Notebook: redesigning a 70-residue minibinder against a DinB-like domain protein

The target is a DinB-like domain-containing protein, and the binder is a minibinder of 70 residues. Each variant below is made from the best design so far and compared with it.

Target sequence: MKTELKQDIGTTFGQFSDTVSLFTQSEVNQIPFEGSWTAGQVARHIIKATSGLRQVCEANTQKLAANYDEKIPALQGIFLDFSTKYDSPDFIYPEDREYDKTELISSLQRIEKEMQDIAENYDLTLTCMDFEIPGIGNLTIYELLFFCNVHAKRHLNQLKNIYTVVKN

Starting binder sequence: MKKLYVKFVPMKNNILSIDIFDEDNNFLAAIEMYLSDEEIIATLEEKGVPYYYDEDGRVRTEYSEREYEQ

A model of the two together, with the target as the first chain:
Amino acid sequence: MKTELKQDIGTTFGQFSDTVSLFTQSEVNQIPFEGSWTAGQVARHIIKATSGLRQVCEANTQKLAANYDEKIPALQGIFLDFSTKYDSPDFIYPEDREYDKTELISSLQRIEKEMQDIAENYDLTLTCMDFEIPGIGNLTIYELLFFCNVHAKRHLNQLKNIYTVVKN
Amino acid sequence: MKKLYVKFVPMKNNILSIDIFDEDNNFLAAIEMYLSDEEIIATLEEKGVPYYYDEDGRVRTEYSEREYEQ
């Protein structure tokens, strides 16, 4: 359970920060093509989506009688439903285009360590009680980490595509 | 015991973001779901979240799309 999740988090976020490191500071902020995020915006998006997970996992949690992973098939079903409906994410942001490459990498590495620490040291069978996923319900800490890691994997693929375009 | 709050943020290209905040209104995390426009509306109505359509016909809530960094 937790060993595989820790390894997956390490692979995902390790590749994320390694890929960001391949861009120059200028390239991190380069729009690769019309309608696309920059590499910096992709990285910042993931950082914002995951940076507070420890606080989420330390909030109102309860041990319920469900299996720790019972909602994984439903979560995967939502992603399967998505994959045939969209071509690419399309986020439009006001002009504040300057992200610091070193800061992005540091943040990704901190989040990797934080998520791995949660996966190793928290009771992953506890259910987060303060929010529900529409159509699914409350997630265990295991399910929350799994979902956040899969989300990061999808944006890692986006980042790799941006790299290809920016480097020609 | 701290309580978390959820805000629903419709975004472009069939994305509903579920933004998680602490009691001091600090942003903690987001969960992005890819949903049809019909599914987004159904979710907002089920949860009692007010919404409107902007000039471009996009669904908006009080917590419309925003820059993720400050």
């Amino acid at each position: 359970m937790k060993t595989e999740l820790k390894q997956d988090i390490g692979t995902t976020f390790g590749q994320f920060s390694d890929t960001v490191s391949l861009f120059t500071q200028s390239e991190v902020n380069q729009i690769p093509f019309e309608g696309s995020w920059t590499a910096g915006q992709v990285a910042r998006h993931i950082i914002k989506a995951t940076s507070g997970l420890r606080q989420v996992c330390e909030a109102n949690t309860q041990k319920l009688a469900a299996n720790y992973d019972e909602k994984i098939p439903a979560l995967q079903g939502i992603f399967l439903d998505f994959s045939t409906k969209y071509d690419s994410p399309d986020f439009i942001y006001p002009e504040d285009r300057e992200y610091d490459k070193t800061e992005l990498i540091s943040s990704l590495q901190r989040i990797e360590k934080e998520m791995q620490d949660i996966a190793e040291n928290y009771d992953l069978t506890l259910t987060c009680m303060d929010f529900e996923i529409p159509g699914i319900g409350n997630l265990t800490i295991y399910e929350l980490l799994f979902f956040c890691n899969v989300h990061a994997k999808r944006h890692l693929n986006q980042l790799k595509n941006i790299y290809t375009v920016v480097k020609n | 015991m701290k309580k978390l709050y959820v805000k629903f943020v419709p975004m472009k290209n069939n994305i509903l973001s579920i933004d998680i905040f602490d009691e001091d209104n600090n942003f903690l995390a987001a969960i992005e779901m890819y949903l049809s426009d019909e599914e987004i509306i159904a979710t907002l109505e089920e949860k009692g979240v007010p919404y409107y359509y902007d000039e471009d016909g996009r669904v908006r809530t009080e917590y419309s799309e925003r820059e993720y960094e400050q």

All structures and outcomes here are computed, not measured: the effects are read from predicted complexes and judged at the binding interface.

The starting design sits across target helix residues such as H45, K48, A49, G52, V56, F82, F147 and H151, and loop residues N60, S88 to D90 and D130 to P134. Binder strand 3 (L28 to Y34) lies at the center. L28 and A30 pair backbone to backbone with the target's G52 and A49, I31 packs on F131, I133 and F147, and E32 hydrogen-bonds to H45 and H151. M33 packs on I133 and P134, and Y34 on F82 and R154. At the binder's N-terminal end, M1 meets N60, while L4 packs on V56, A59 and D130 and makes a backbone hydrogen bond to D130. V6 and I20 rest on F131, I18 on I133 and P134, and K47 forms a salt bridge with E132.

1. The first variant carries two swaps in the N-terminal loop, K3R and L4F. Predicted binding is much weaker, so the starting design remains the best design so far. K3 hardly meets the target's D130, and arginine keeps its positive charge. L4 is the better-connected residue, with V56, A59 and D130 around it. The variant has no reliable predicted placement, so its new contacts can't be read. A possible reason is that phenylalanine, bulkier and flat, doesn't replace leucine's shape here, but the two swaps are not separated.

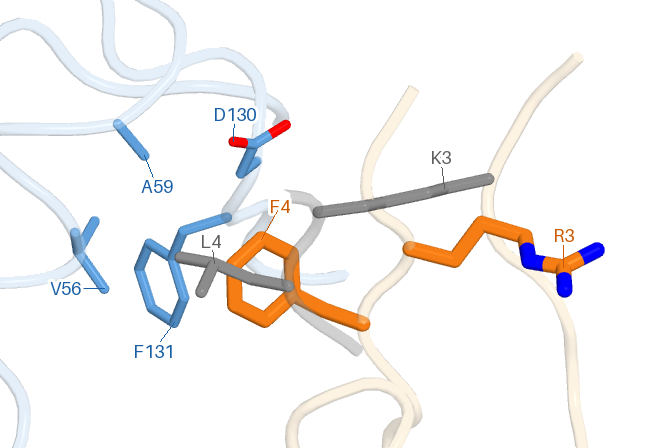
Close-up of K3R and L4F, with the old side chains gray, the new ones orange and the target's V56, A59, D130 and F131 blue. The close-ups each come from a single predicted structure, whose polar contacts are dashed; the text goes by what most predictions agree on, which may be fewer bonds.

2. Three swaps come together here: L4I in the loop, I20L in strand 2 and R66I in helix 2. The combination is computed to be strongly unfavorable, and the starting design still leads. L4 holds V56, A59 and D130 of the target, I20 packs on F131, and R66 has no steady target contact. All three new residues are greasy, and two differ from the old ones only in shape. Even so, the prediction loses a dependable pose, and the contacts can't say which swap matters.

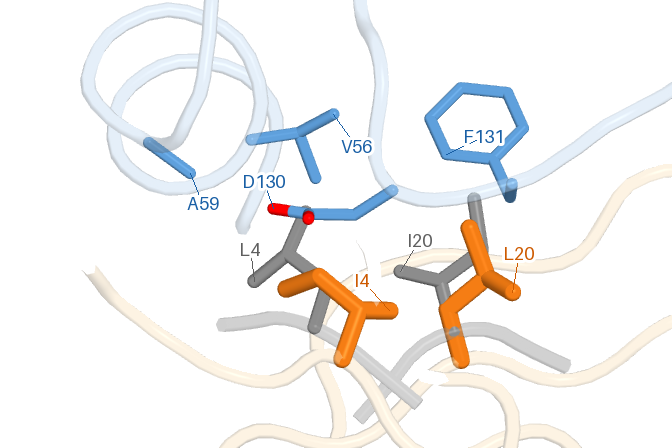
Close-up of L4I and I20L, the variant laid onto the earlier design's pose, with the target's V56, A59, D130 and F131.

3. This variant combines L4N with two strand 3 swaps, E32T and M33L. Predicted affinity is far lower, and the best design so far does not change. Asparagine puts a polar side chain where leucine packed on V56, A59 and D130. Threonine removes the negative charge that E32 offers to the target's histidines H45 and H151. M33 packs on I133 and P134, and leucine is also greasy. Loss of greasy contact at 4 or of charge at 32 could each contribute, but no trustworthy pose remains to show it.

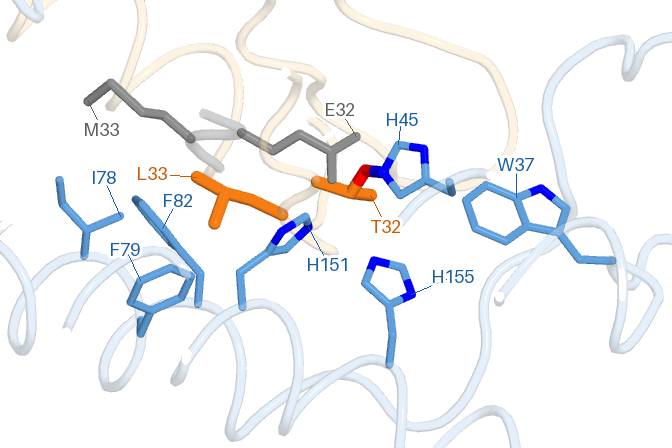
Close-up of E32T and M33L, with the target's W37, H45, I78, F79, F82, H151 and H155.

4. V6P in strand 1 is paired with M33L in strand 3. Predicted binding is stronger, and this variant becomes the best design so far. P6 keeps the contact that V6 had with the target's F131. L33 still packs on I133 and P134 and adds F147. Nearby, M1 now reaches A59 and K2 pairs backbone to backbone with N60, while I18 gives up P134. The extra greasy contact at L33 is a plausible help, though the gain belongs to the pair.

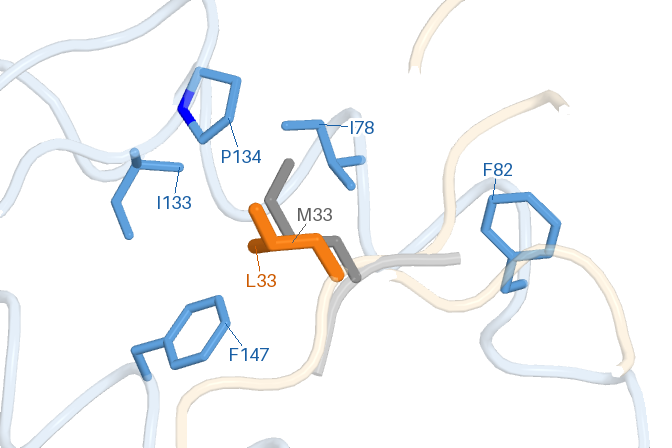
Close-up of M33L, with the target's I78, F82, I133, P134 and F147.

5. The swaps are T43R in helix 1, R58M in strand 5 and Y68E in helix 2. Predicted affinity is essentially level, so the best design so far stays in place. R43 still packs on the target's P134, as T43 did, and its side chain adds a hydrogen bond to that residue's backbone. M58 loses only a faint touch on D90. Y68 had packed on K48, I92 and P94, with a backbone hydrogen bond to K48; E68 merely grazes K48. K12 also loses its backbone bond to D90, and L33 its contact with P134, while L4, F8 and I18 gain contacts with F131, P134 and I133. Gains and losses may roughly cancel.

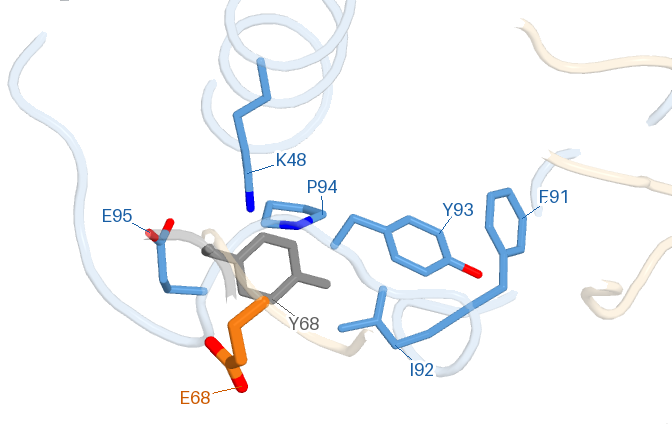
Close-up of Y68E, with the target's K48, F91, I92, Y93, P94 and E95.

6. Here L4P in the loop joins F27I, just before strand 3, and Y34H near that strand's end. The variant is computed to be highly unfavorable, and the best design so far is retained. P4 still packs on the target's A59 and D130 but loses V56 and the backbone bond to D130. I27 stays on K48, as F27 did. Y34 had packed on F82 and R154 and hydrogen-bonded to R154; H34 only brushes I78. M1 and K2 also lose their contacts with N60. Weaker anchoring of the N-terminal loop probably contributes, although position 34 loses contacts too.

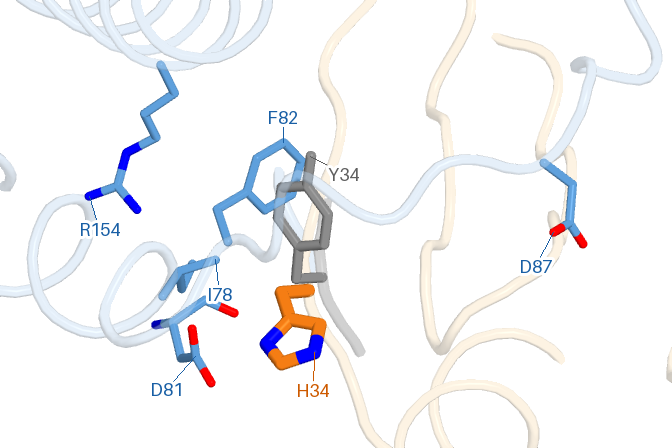
Close-up of Y34H, with the target's I78, D81, F82, D87 and R154.

7. A30L and L33Q change strand 3, and R66T changes helix 2. Predicted binding drops sharply, leaving the best design so far as it was. Small A30 packs on the target's A49 and pairs with its backbone. L33 lies on I133, P134 and F147, where glutamine would bring a polar group to a greasy surface. R66 has no steady contact to lose. The pose is no longer predicted with confidence, so leucine's added bulk at 30 and glutamine's polarity at 33 are both suspects, neither proven.

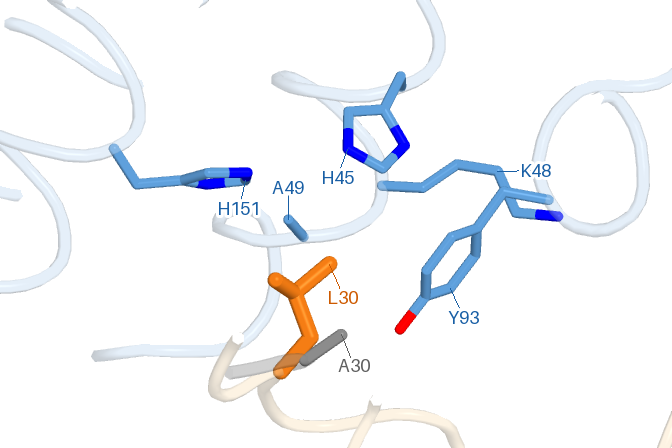
Close-up of A30L, the variant laid onto the earlier design's pose, with the target's H45, K48, A49, Y93 and H151.

8. This time E32F in strand 3 comes with R58E in strand 5. Predicted affinity is much lower, and the best design so far holds. E32 hydrogen-bonds to the target's H45 and H151. F32 instead packs on F131, I133 and F147, in a complex that adopts a different pose. R58 made only slight contact with D90, and E58 makes none. Phenylalanine can't replace the charged, hydrogen-bonding side chain of glutamate, which may explain the fall, though R58E is present as well.

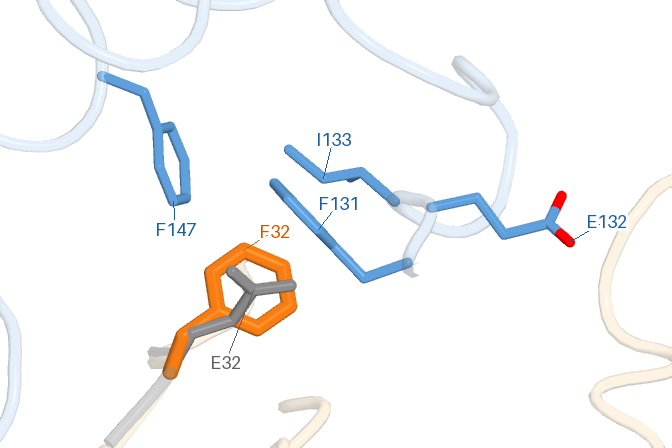
Close-up of E32F, the old binder laid onto the new pose, with the target's F131, E132, I133 and F147.

9. A single swap, Y34P, sits near the end of strand 3. Predicted binding is stronger, and the variant takes over as the best design so far. Y34 packed on the target's F82 and R154 and hydrogen-bonded to R154. P34 gives up R154 but packs on I78, D81 and F82, and L4 now also touches F131. A compact, nonpolar side chain seems to suit the greasy I78 and F82, enough to outweigh the lost hydrogen bond in the prediction.

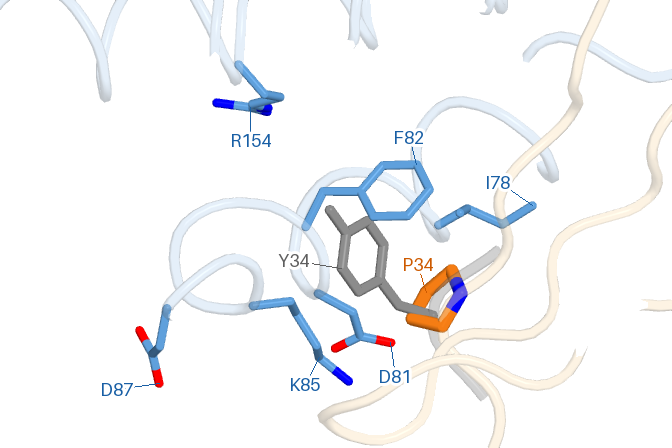
Close-up of Y34P, with the target's I78, D81, F82, K85, D87 and R154.

10. K2Y and L4M fall in the N-terminal loop, and E32S in strand 3. The set is computed to be very unfavorable, so the best design so far carries on. K2 pairs backbone to backbone with the target's N60. L4 packs on V56, A59, D130 and F131 and holds D130 through its backbone. E32 packs on H45 and hydrogen-bonds to H45 and Y86. Serine is shorter and uncharged, a likely handicap beside H45, but three swaps and an unreliable pose leave the cause open.

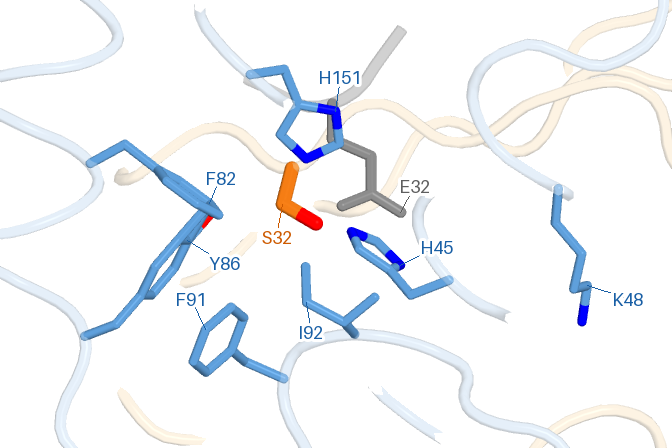
Close-up of E32S, with the target's H45, K48, F82, Y86, F91, I92 and H151.

11. L33Y in strand 3 is tried with E65R in helix 2. Predicted binding barely moves, and the best design so far remains the reference. L33 packs on the target's I133, P134 and F147, whereas Y33 packs on I78, I133 and I136. R65 brushes I92, where E65 had no steady contact. Tyrosine's aromatic ring can still cover greasy residues, which may be why one set of contacts stands in for the other.

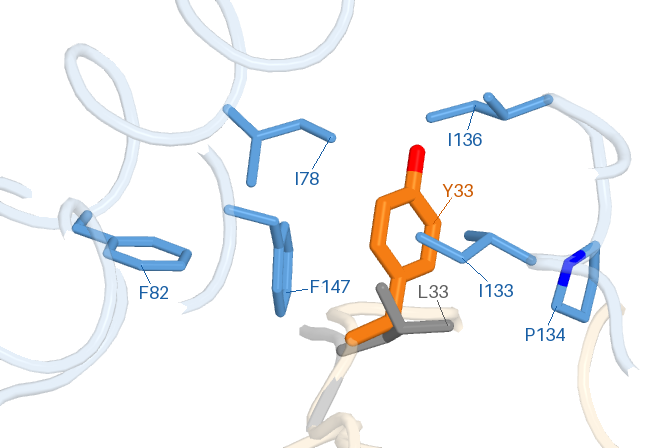
Close-up of L33Y, with the target's I78, F82, I133, P134, I136 and F147.

12. The next pair is N13D, in the loop before strand 2, and S64T in helix 2. Predicted affinity is about the same, and the best design so far is not replaced. N13 only skims the target's K85 and D87; D13 only skims Y86, S88 and P89. Position 64 has no steady target contact before or after. I18 gains P134. With such light contact at both positions, a small effect is unsurprising.

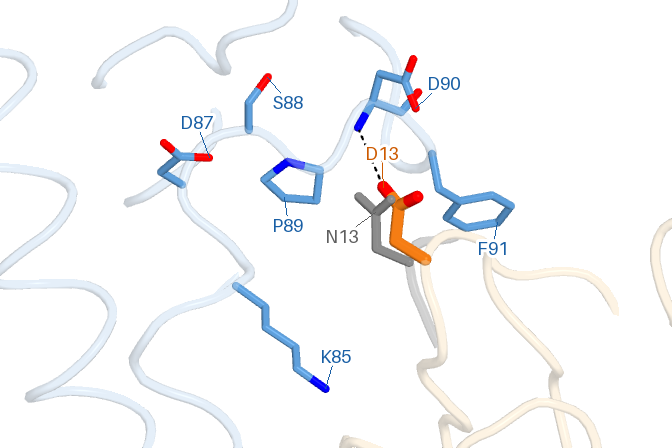
Close-up of N13D, with the target's K85, D87, S88, P89, D90 and F91.

13. Three swaps arrive together: M1P at the N-terminus, A29I in strand 3 and L35M in the loop after it. Predicted binding is stronger, and the variant becomes the best design so far. P1 keeps N60 of the target but drops A59. A29 had only light contacts; I29 packs firmly on A49, T50, G52, L53 and V56. M35 picks up P134, which L35 did not reach, and I18 gains P134 too. The larger greasy side chain at 29 offers the clearest reason, but the three swaps are not tested apart.

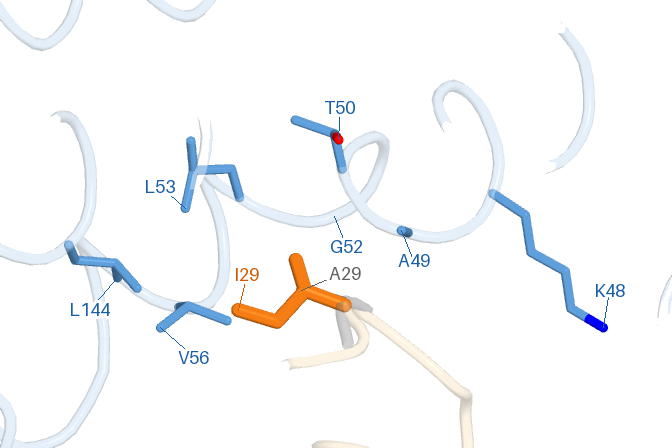
Close-up of A29I, with the target's K48, A49, T50, G52, L53, V56 and L144.

14. I15Y in strand 2, F27K before strand 3 and T43W in helix 1 make up this variant. Predicted affinity is lower, and the best design so far stands. I15 packed on the target's F82, while Y15 moves to Y86 and P89. F27 packed on K48; K27 scarcely meets K48 and S51, and two positive charges side by side are a poor match. W43 keeps P134 and adds E132. The pose shifts, and P1, K2 and L4 lose contacts with N60 and D130, despite gains by I18, I29 and I31. No one swap can be blamed.

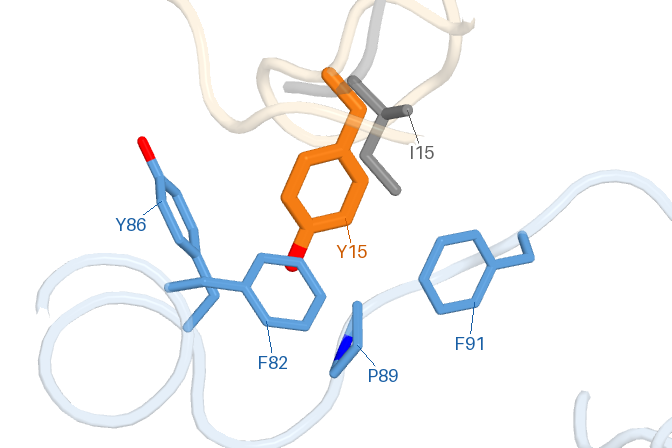
Close-up of I15Y, with the target's F82, Y86, P89 and F91.

15. L4F returns, now with V9S in strand 1 and E67F in helix 2. Predicted binding is far weaker, and the best design so far is unchanged. F4 packs on the target's Q55, V56, A59 and D130 but loses F131 and the backbone bond to D130. S9, like V9, has no steady contact, and F67 just grazes K48. P1 and K2 let go of N60, and L33 of P134. F8 gains P134, and N13 gains a hydrogen bond to the backbone of D90. The disturbed N-terminal loop is the likeliest weakness.

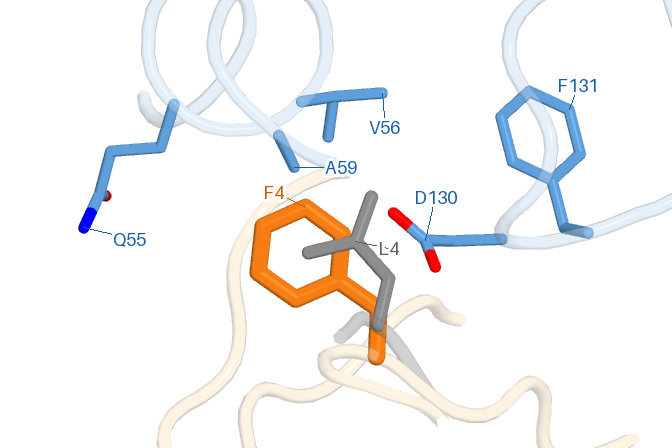
Close-up of L4F, with the target's Q55, V56, A59, D130 and F131.

16. K2R in the N-terminal loop accompanies I31E in strand 3. The variant is computed to be severely unfavorable, and the best design so far keeps its place. K2 pairs with N60 of the target through its backbone, and arginine preserves the side chain's positive charge. I31 packs on F131, I133 and F147, a greasy group where glutamate would bring a negative charge. That mismatch is the likelier cause, though the pose is too uncertain to confirm it.

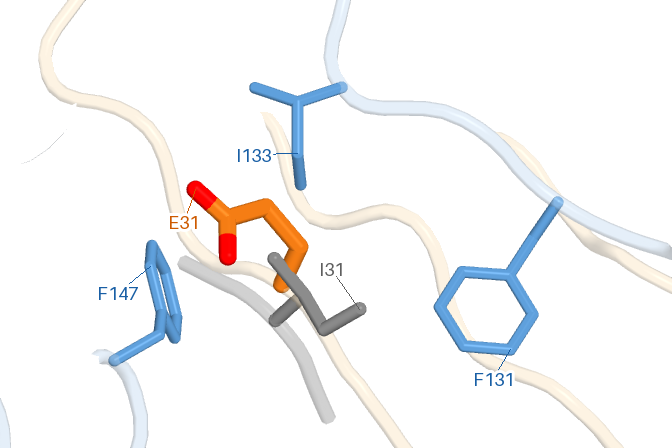
Close-up of I31E, the variant laid onto the earlier design's pose, with the target's F131, I133 and F147.

17. L4F now stands alone. Predicted affinity is much lower, and the best design so far is kept. F4 still packs on the target's V56, A59 and D130, but its contact with F131 and its backbone bond to D130 are gone. K2 loses its pairing with N60, and P6 loses F131. F27, I29 and E32 gain contacts with A49, F131 and H155, without making up the difference. With no other swap present, the fall belongs to L4F: leucine's shape appears to suit this spot better than a bulkier ring.

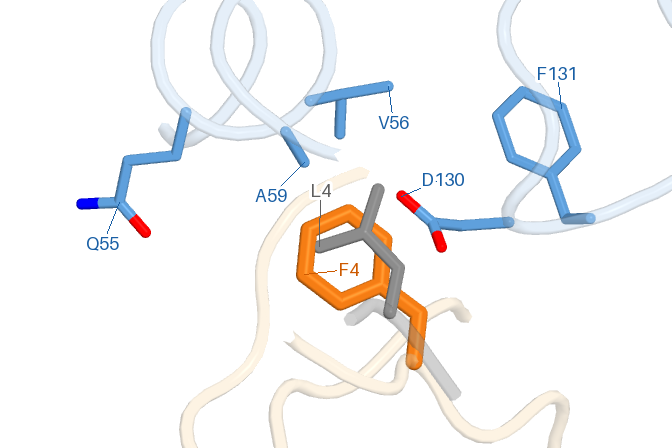
Close-up of L4F as a single swap, with the target's Q55, V56, A59, D130 and F131.

The overall best is the design from variant 13, which carries M1P, V6P, A29I, M33L, Y34P and L35M relative to the start. Its predicted binding is much stronger than the starting design's, and its predicted interface is confident.

Final binder sequence: PKKLYPKFVPMKNNILSIDIFDEDNNFLIAIELPMSDEEIIATLEEKGVPYYYDEDGRVRTEYSEREYEQ

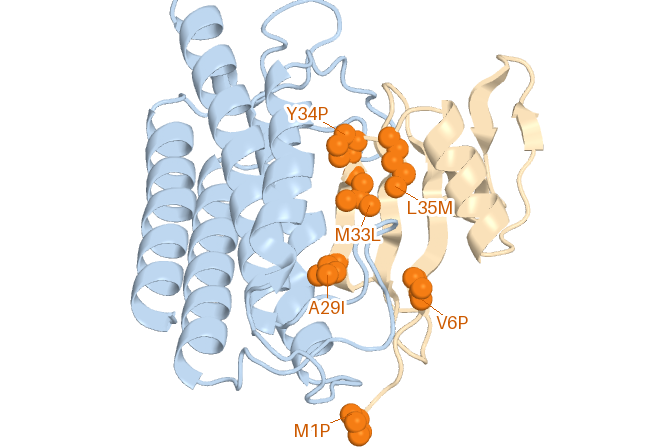
The whole final complex, target pale blue and binder pale orange, with the side chains that differ from the start as orange spheres.

What this target wants from a binder

The predictions favor a greasy strand 3 with one charged residue in it. I31 and L33 cover the target's F131, I133, P134 and F147. Position 33 accepts leucine or tyrosine, while glutamine appears only in a failing combination. Glutamate at 31 also fares badly, though alongside K2R. At 29, isoleucine fills the surface from A49 to V56 better than alanine does, in a gain shared with two other swaps. A30 is best left small where it pairs with A49, a cautious reading because A30L was never tried alone.

E32 is the exception to the greasy rule. It faces the target's H45 and H151, and threonine, phenylalanine and serine all accompany large predicted losses, always with other swaps. At 34, compact proline is favored beside I78 and F82, and that result is isolated.

L4 is the most sensitive position tested. Phenylalanine fails there even alone, and isoleucine, asparagine, proline and methionine each appear in much weaker combinations. The predictions favor keeping leucine, together with the backbone bonds from L4 to D130 and from K2 to N60.

Proline at 6 keeps the contact with F131 and is compatible with a stronger design. Positions 13 and 64 look tolerant, and 43 and 68 can change together without much predicted cost. The salt bridge from K47 to the target's E132 persists throughout the best designs but was never tested by a swap. Above all, the predictions advise against placing polar or charged side chains on the F131, I133 and F147 surface, or disturbing the loop around L4.